A short helix flanked by loops poses a mixed chemical problem: a binder has to cover greasy side chains while satisfying the charges and backbone groups beside them. Here that site belongs to the 4-fold beta flower protein from Actinomycetes, and the binder is a nanobody with three binding loops, CDR1 to CDR3. All structures and binding effects below are computed predictions, not experimental findings.

Target: MVETTLYNKNGTPQAYIASDGETIYTWDGQAVAYISDGRVFGWNGCHLGWWQDGIVYDGSGSRVGFIGQRCPVVRSISPIKSIKSIRSIKSIRSVPSVRPVLSLGSSQLDLREFLIAGA

Starting nanobody: QVQLVESGGGLVQAGGSLRLSCAASGRTSNIVFIGWFRQAPGKERESVAAISWKGGLTHYADSVKGRFTISRDNSKNTVYLQMNSLKPEDTAVYYCAAISLTGGDYGGIEKYWGQGTQVTVSS

Predicted structure:
């Protein structure tokens, strides 16, 4: 399985999804977030936002990040990945029951700051 | 949600100092990070400094390291930016911004901005 680059709204590669299809790393090799059941969680278990069809959404349903196929602008070249650090995943303590309406709007959050908010 | 009010901007001569304040209100227990951005005429908005709400972790742009200090007053839900050795290049509108949990029955995080305060550094 290939690793998938995540781009912010400006086409800047900020992170990638590992070959497991769920763990999100920054380029320094730190696991910062993970995808589970259409949700994006920080490494600390905090519910950061939503995942659907290659797009990361914030808590209001606005777009934060994109796989290359979904990125709405020209993309920059990805950096070289650093060696991945050892990771652990905290238990999810609470999972909100209500997903917002997912929109075409851009989030006020940059993808990197979104992903590291719960690292 | 979260409301942010900046204060402390103004006109100052190069080499001088200013202290900006950002008072947070509303659901402040949901704040994760808070910090300062600035936008000079004709330039894109850039990060200046940030502090984690609970952990005290700080980050600074390279252009301000050693001159600016971000701090938080836990008792007043207020974040400060102490700006020393000011240069004309520091002239910009300074914005407070917070990353906060959405809360309630909804999941996720959101970002909130203040209205900005002008800092002008004359030679």
């Amino acid at each position: 399985m290939v690793e998938t680059t995540l781009y912010n709204k400006n086409g800047t590669p900020q992170a990638y999804i590992a070959s497991d299809g769920e763990t999100i790393y920054t380029w320094d090799g730190q696991a910062v977030a993970y995808i589970s059941d259409g949700r994006v969680f920080g490494w600390n278990g905090c519910h950061l936002g939503w995942w659907q069809d290659g797009i990361v959404y914030d808590g209001s349903g606005s777009r934060v990040g994109f796989i290359g196929q979904r990125c709405p602008v020209v993309r920059s070249i990805s950096p070289i990945k650093s060696i991945k650090s050892i990771r652990s995943i905290k238990s999810i303590r609470s999972v909100p029951s209500v997903r917002p309406v997912l929109s075409l709007g851009s989030s006020q959050l940059d993808l990197r700051e979104f992903l590291i908010a719960g690292a | 949600q979260v409301q942010l009010v900046e204060s402390g901007g103004g006109l100052v001569q190069a080499g001088g100092s200013l202290r900006l304040s950002c008072a947070a209100s509303g659901r402040t227990s949901n704040i994760v990070f808070i910090g300062w951005f600035r936008q000079a005429p004709g330039k894109e908005r850039e990060s200046v400094a940030a502090i984690s709400w609970k952990g005290g972790l700080t980050h600074y742009a390279d252009s301000v390291k050693g001159r600016f200090t971000i701090s938080r007053d836990n008792s007043k839900n207020t974040v400060y930016l102490q700006m020393n050795s000011l240069k004309p290049e520091d002239t910009a509108v300074y914005y407070c911004a917070a990353i906060s949990l959405t809360g309630g029955d909804y999941g996720g995080i959101e970002k909130y901005w203040g209205q900005g305060t002008q800092v002008t550094v004359s030679s």

Numbering runs sequentially along each chain, not by an antibody scheme. At the start, CDR3 dominates the interface, with backbone hydrogen bonds to target His47, Leu48, Gly59 and Val98 and a salt bridge to target Glu113. Each trial is compared with the parent sequence, the best design so far.

Q: Binder Val32 and Leu101 graze target Ala117 and Cys46, respectively, and binder Gly108 makes a backbone hydrogen bond with target His47. Which way does V32I/L101M/G108N shift affinity?

A: Sharply downward, the prediction says, and no reliable pose emerges. Asparagine may disfavor a backbone shape that glycine allows, but any of the three mutations could be responsible.

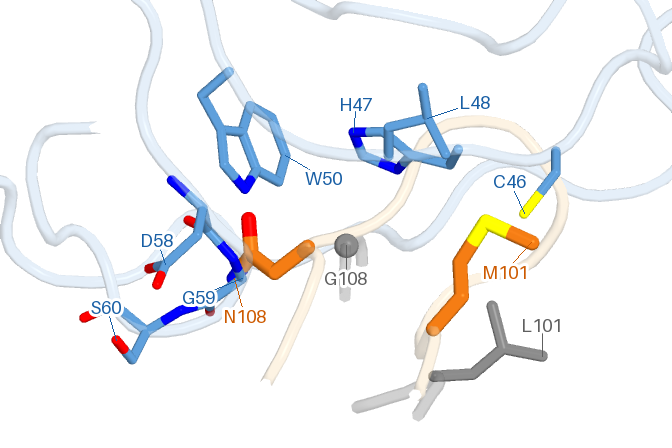
G108N and L101M are overlaid on the parent pose near target Cys46, His47 and Leu48, with old side chains gray, new ones orange and target residues blue. These views use one predicted model apiece and draw its polar contacts as dashes; the description keeps to bonds found in a majority of the models.

Q: Binder Phe33 brushes target Ala117, while binder Leu57 and Gly104 have no lasting contacts. Is F33A/L57I/G104S likely to gain or lose affinity?

A: Likely to gain, and it becomes the parent sequence. The binder shifts: its Ala33 meets target Ile116, its Ile57 meets target Gln30 and Ala119, and its Ser104 stays free. Binder Ser52 now rests against target Ile116 and Ala119, hydrogen-bonding to the latter's backbone. These gains apparently outweigh lost CDR3 contacts, including the bonds to target His47 and Leu48, though this trial cannot credit any single mutation.

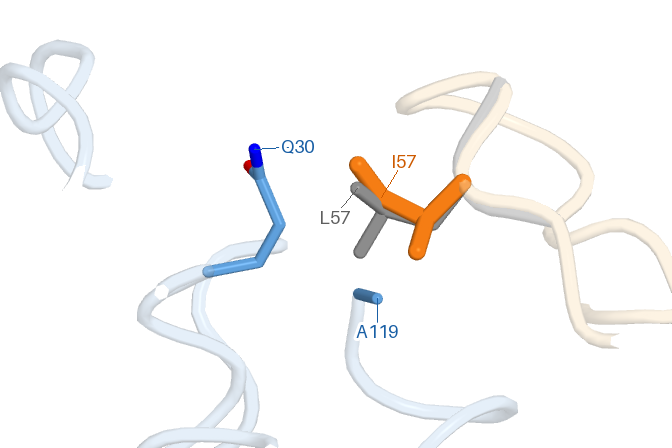
L57I is shown beside target Gln30 and Ala119, with the two binders overlaid.

Q: Binder Ile99 lies against target Glu113, binder Tyr106 against target Val98, and the binder's Gly107 backbone bonds to target Ser97. Does I99V/Y106H/G107Q make a weaker binder?

A: Yes, it is predicted to be weaker. Gln107 touches target Ser97 without the hydrogen bond, while Val99 and His106 only skim target Ala117 and His47. Thinner packing and the missing bond plausibly share the blame.

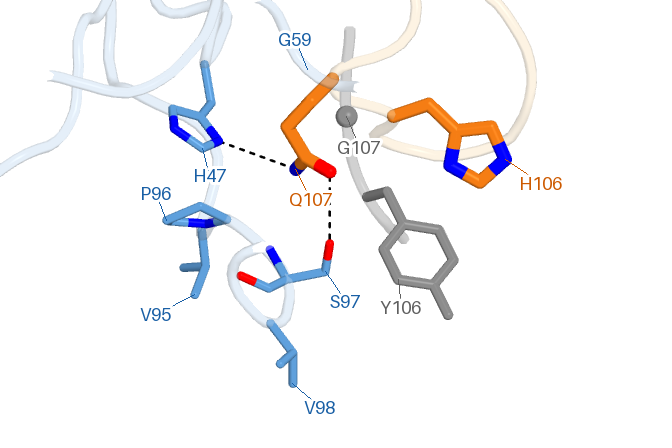
G107Q and Y106H appear with target His47, Ser97 and Val98.

Q: Binder Ile34, in CDR1, makes no consistent contact with the target. Would I34M help or hurt?

A: It is predicted to help, and is carried forward. Met34 stays off the target too, but binder Lys54 gains contact with target Asn44. The effect may be indirect, through packing inside the nanobody.

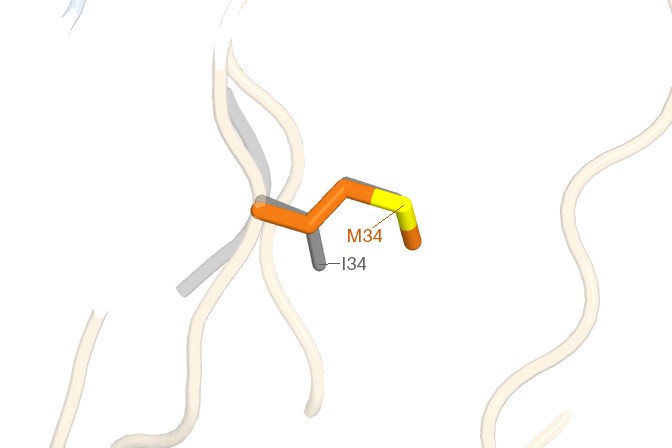
I34M is shown with no target residue close enough to draw.

Q: Binder Ile51, in CDR2, only just reaches target Ile116. What happens to affinity with I51F?

A: Predicted affinity falls steeply. Phe51 makes the same faint contact, but the pose moves and hydrogen bonds to target Ala119, Ser91 and Ser97 disappear. The larger ring probably pushes its neighbors out of position.

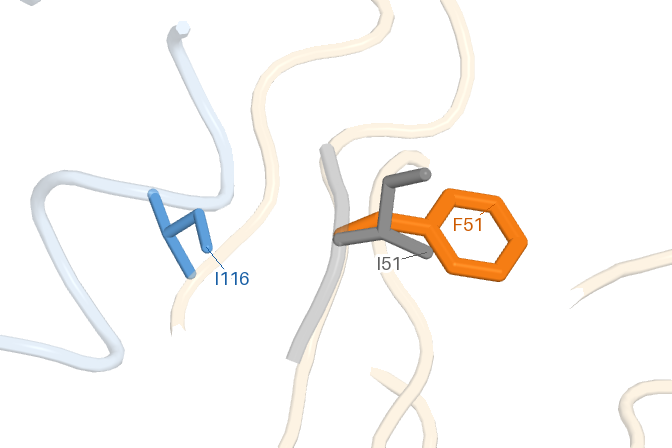
I51F is shown near target Ile116.

Q: Binder Ser52 nestles against target Ile116 and Ala119 and bonds to the Ala119 backbone. In which direction does S52D move affinity?

A: Far downward in the prediction, with no convincing pose. Aspartate cannot donate a hydrogen bond as serine's hydroxyl does, and its charge is probably costly to bury here.

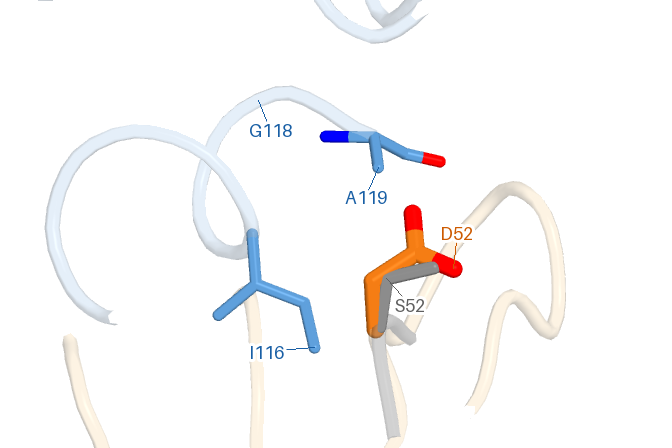
S52D is overlaid on the parent pose beside target Ile116, Gly118 and Ala119.

Q: Binder Ile99, in CDR3, leans on Glu113 of the target helix. Should I99L gain or lose affinity?

A: It likely gains, and joins the parent sequence. Leu99 touches the same glutamate, while binder Lys111 stops packing there but keeps its salt bridge. Leucine's different branching may fit better, though the contacts do not explain the gain.

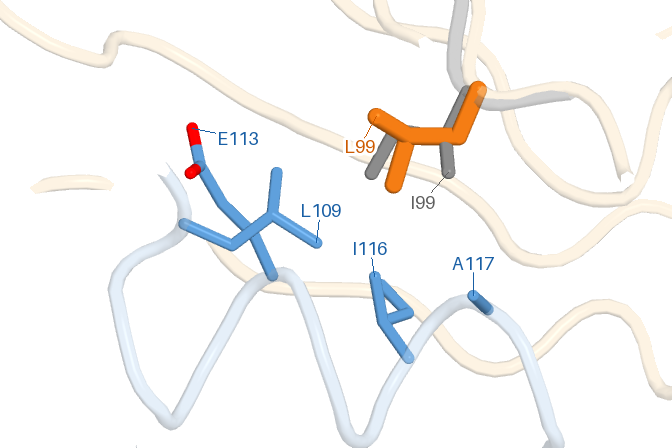
I99L appears with target Leu109, Glu113, Ile116 and Ala117.

Q: Binder Ala33 sits against target Ile116. Does the reversion A33F weaken binding?

A: Yes, predicted binding is far weaker, and the variant cannot be placed reliably. The starting design accommodates phenylalanine, so it seems to be the shifted pose that needs a small residue here.

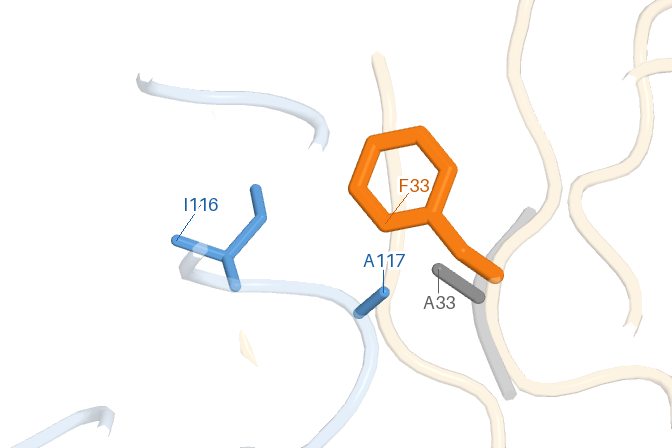
A33F is shown beside target Ile116 and Ala117.

Q: Binder Leu99 touches target Glu113, binder Tyr106 spans target Val98, Arg99 and Pro100, and binder Gly107 bonds to target Ser97. Would L99I/Y106P/G107D help or hurt?

A: It is predicted to hurt badly, leaving no dependable pose. Besides undoing the leucine gain, it removes a broad ring and restricts the CDR3 backbone, any of which could contribute.

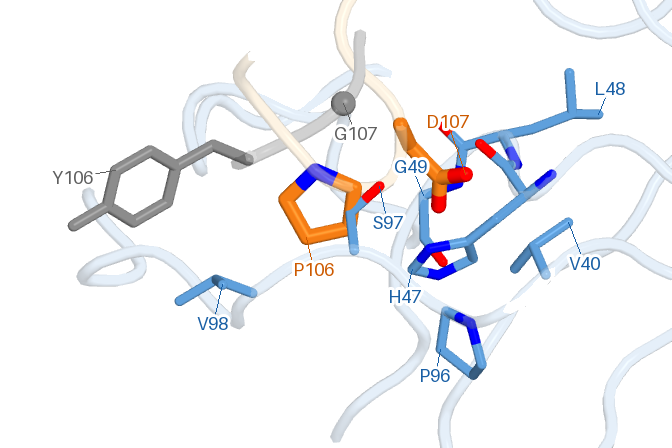
G107D and Y106P are overlaid on the parent pose near target His47, Ser97 and Val98.

Q: Binder Ala33 contacts target Ile116, binder Gly103 has no regular partner, and binder Lys111 pairs with target Glu113. What does A33F/G103S/K111R do to affinity?

A: Computed affinity plunges, and the pose is uncertain. A33F does this alone, so we learn little about the other two mutations.

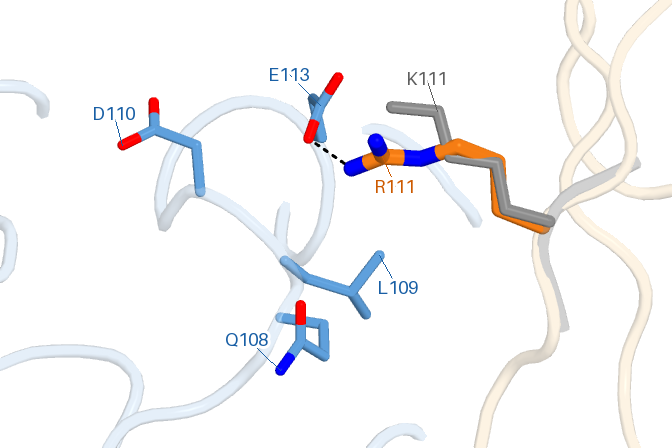
K111R appears with target Gln108, Leu109, Asp110 and Glu113.

Q: Binder Lys54, in CDR2, lies along target Asn44 and hydrogen-bonds to target Ser91. Which way does K54M shift affinity?

A: Strongly downward, by prediction. Met54 still touches target Asn44, but the hydrogen bond is gone and the pose shifts. Methionine offers similar bulk without the amino group, suggesting that lysine's charged tip matters.

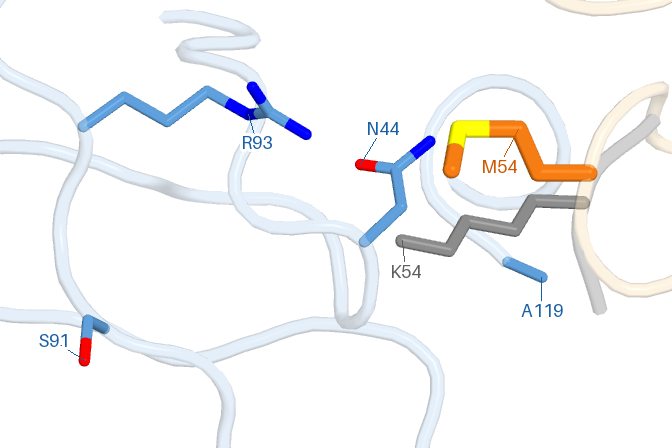
K54M is shown with target Asn44, Ser91, Arg93 and Ala119.

Q: Together, binder Ser52, Lys54 and Ile57 contact target Gln30, Asn44, Ser91, Ile116 and Ala119. Is S52Y/K54Y/I57W likely to gain or lose affinity?

A: Likely to lose a great deal, with no credible pose. Three aromatic rings probably crowd CDR2, and two of them replace hydrogen-bonding side chains.

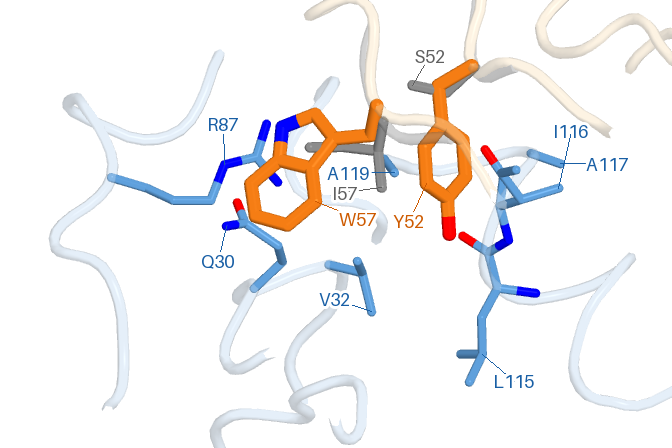
I57W and S52Y are overlaid on the parent pose near target Gln30, Arg87, Ile116 and Ala119.

Q: Binder Ser52 holds the backbone of target Ala119, next to target Ile116. Does S52I make a weaker binder?

A: Yes, a much weaker one in the prediction. The nanobody adopts a different pose, with its Ile52 against target Leu109 and Ala117. As with aspartate, losing the small hydroxyl side chain is the likely cause.

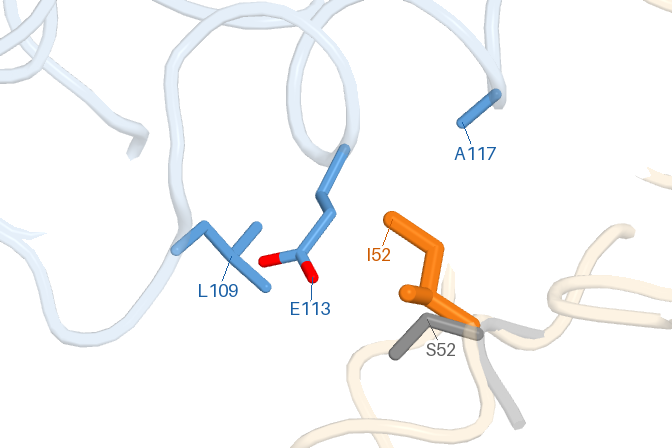
S52I is shown near target Leu109, Glu113 and Ala117, with the two binders overlaid.

Q: Binder Val32 touches target Ala117, binder Tyr106 covers target Val98 through Pro100, and binder Ile109 meets target Leu109 and Ala117. Would V32L/Y106M/I109L help or hurt?

A: Neither, really: predicted binding is similar, and the parent sequence stays. Binder Leu32 adds target Cys46, binder Met106 keeps only target Val98, and the binder's new Leu109 retains both partners. These positions may tolerate hydrophobic swaps, or gains and losses may cancel.

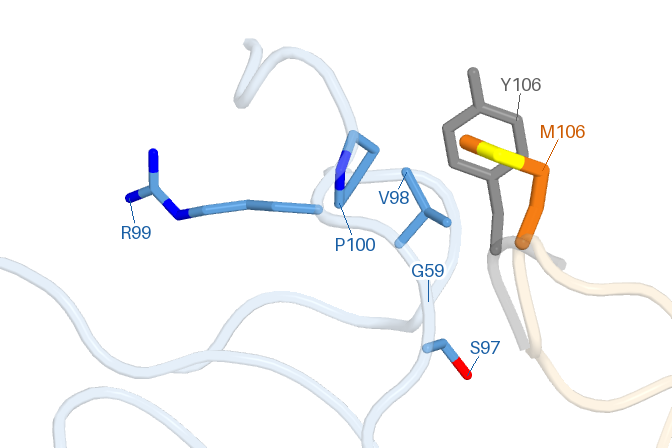
Y106M appears with target Val98, Arg99 and Pro100.

Q: Binder Ile57 rests on target Gln30 and Ala119, binder Leu99 on target Glu113, and binder Gly103 has no steady partner. What happens to affinity with I57F/L99I/G103S?

A: Predicted affinity falls a long way. Phe57 and Ile99 keep those partners, and Ser103 finds none. Elsewhere the binder adds contacts with target Phe114 and Leu109, while its Lys54 leaves target Asn44. Reverting Leu99 probably contributes, but the contacts do not explain so large a drop.

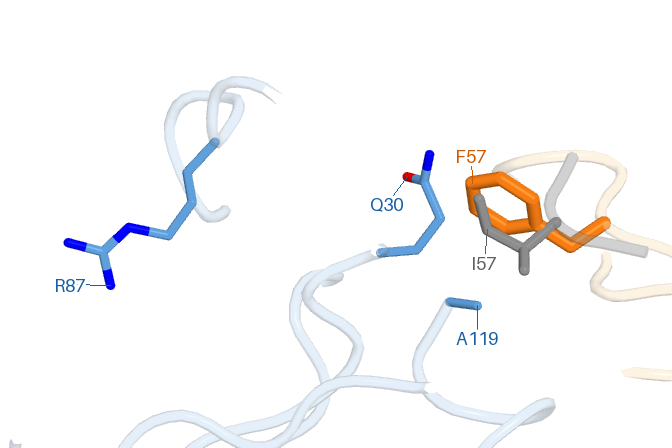
I57F is shown with target Gln30, Arg87 and Ala119.

Q: Binder Val32 and Ala33 sit against target Ala117 and Ile116, respectively, and binder Ala50 grazes that same Ile116. In which direction does V32F/A33Y/A50W move affinity?

A: Steeply downward, as computed, with no trustworthy pose. Tyr33 may crowd the helix as phenylalanine seems to, though the other two rings could also interfere.

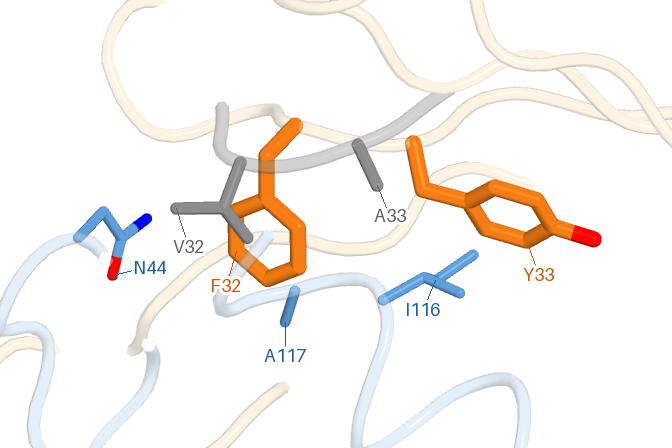
V32F and A33Y appear with target Asn44, Ile116 and Ala117.

Q: Binder Leu101, in CDR3, touches target Cys46. Is L101P likely to gain or lose affinity?

A: Likely neither, so the parent sequence stays. Pro101 keeps that contact. The binder picks up contacts with target Glu113 and Ala117 and a hydrogen bond to target Trp50, but its Lys54 loses target Asn44. The loop seems to accept proline here, with the changes roughly balancing.

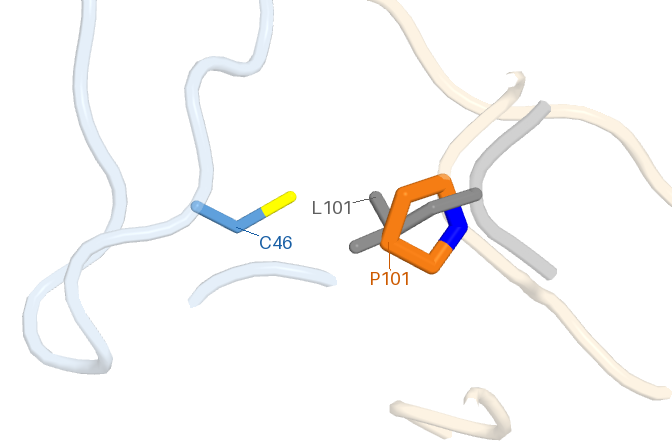
L101P is shown beside target Cys46.

The best design overall carries F33A/I34M/L57I/I99L/G104S. It is predicted to bind far better than the start, through a confidently modelled interface.

Final nanobody: QVQLVESGGGLVQAGGSLRLSCAASGRTSNIVAMGWFRQAPGKERESVAAISWKGGITHYADSVKGRFTISRDNSKNTVYLQMNSLKPEDTAVYYCAALSLTGSDYGGIEKYWGQGTQVTVSS

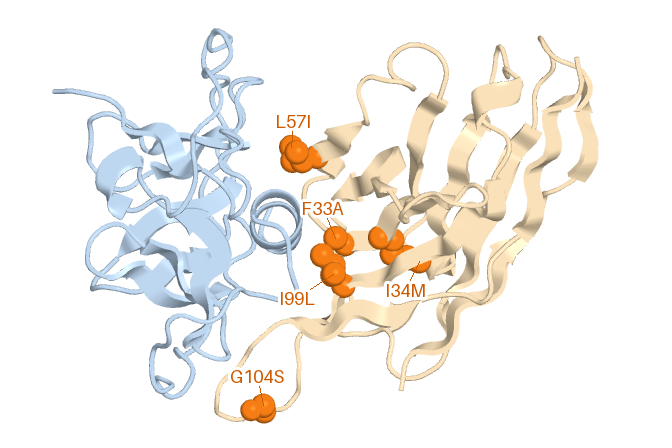
The final complex shows the target in pale blue and the binder in pale orange, with side chains that differ from the start as orange spheres.

Against the target helix, the predictions favor a close, nonpolar fit: a small alanine at binder position 33, leucine over isoleucine at 99, and aliphatic side chains at 32 and 109. Binder Lys111 adds a salt bridge to target Glu113, and binder Met34 seems to help indirectly.

In CDR2, they favor a small hydrogen-bond donor, Ser52, for the backbone of target Ala119, and the long, charged Lys54 for target Ser91. Binder Gly55 and Ile57 also engage target Ala119, while binder His59 bonds to target Arg112. In CDR3, the backbones of Asp105 and Gly107 hold target Val98 and Ser97, with a sizeable hydrophobic side chain apparently preferred between them at 106.

The predictions argue against aromatic bulk at binder positions 33 and 51, and against giving up the hydrogen bonds at 52 and 54. Rings at 57 and replacements for Gly107 also look risky, though they appear only alongside other mutations.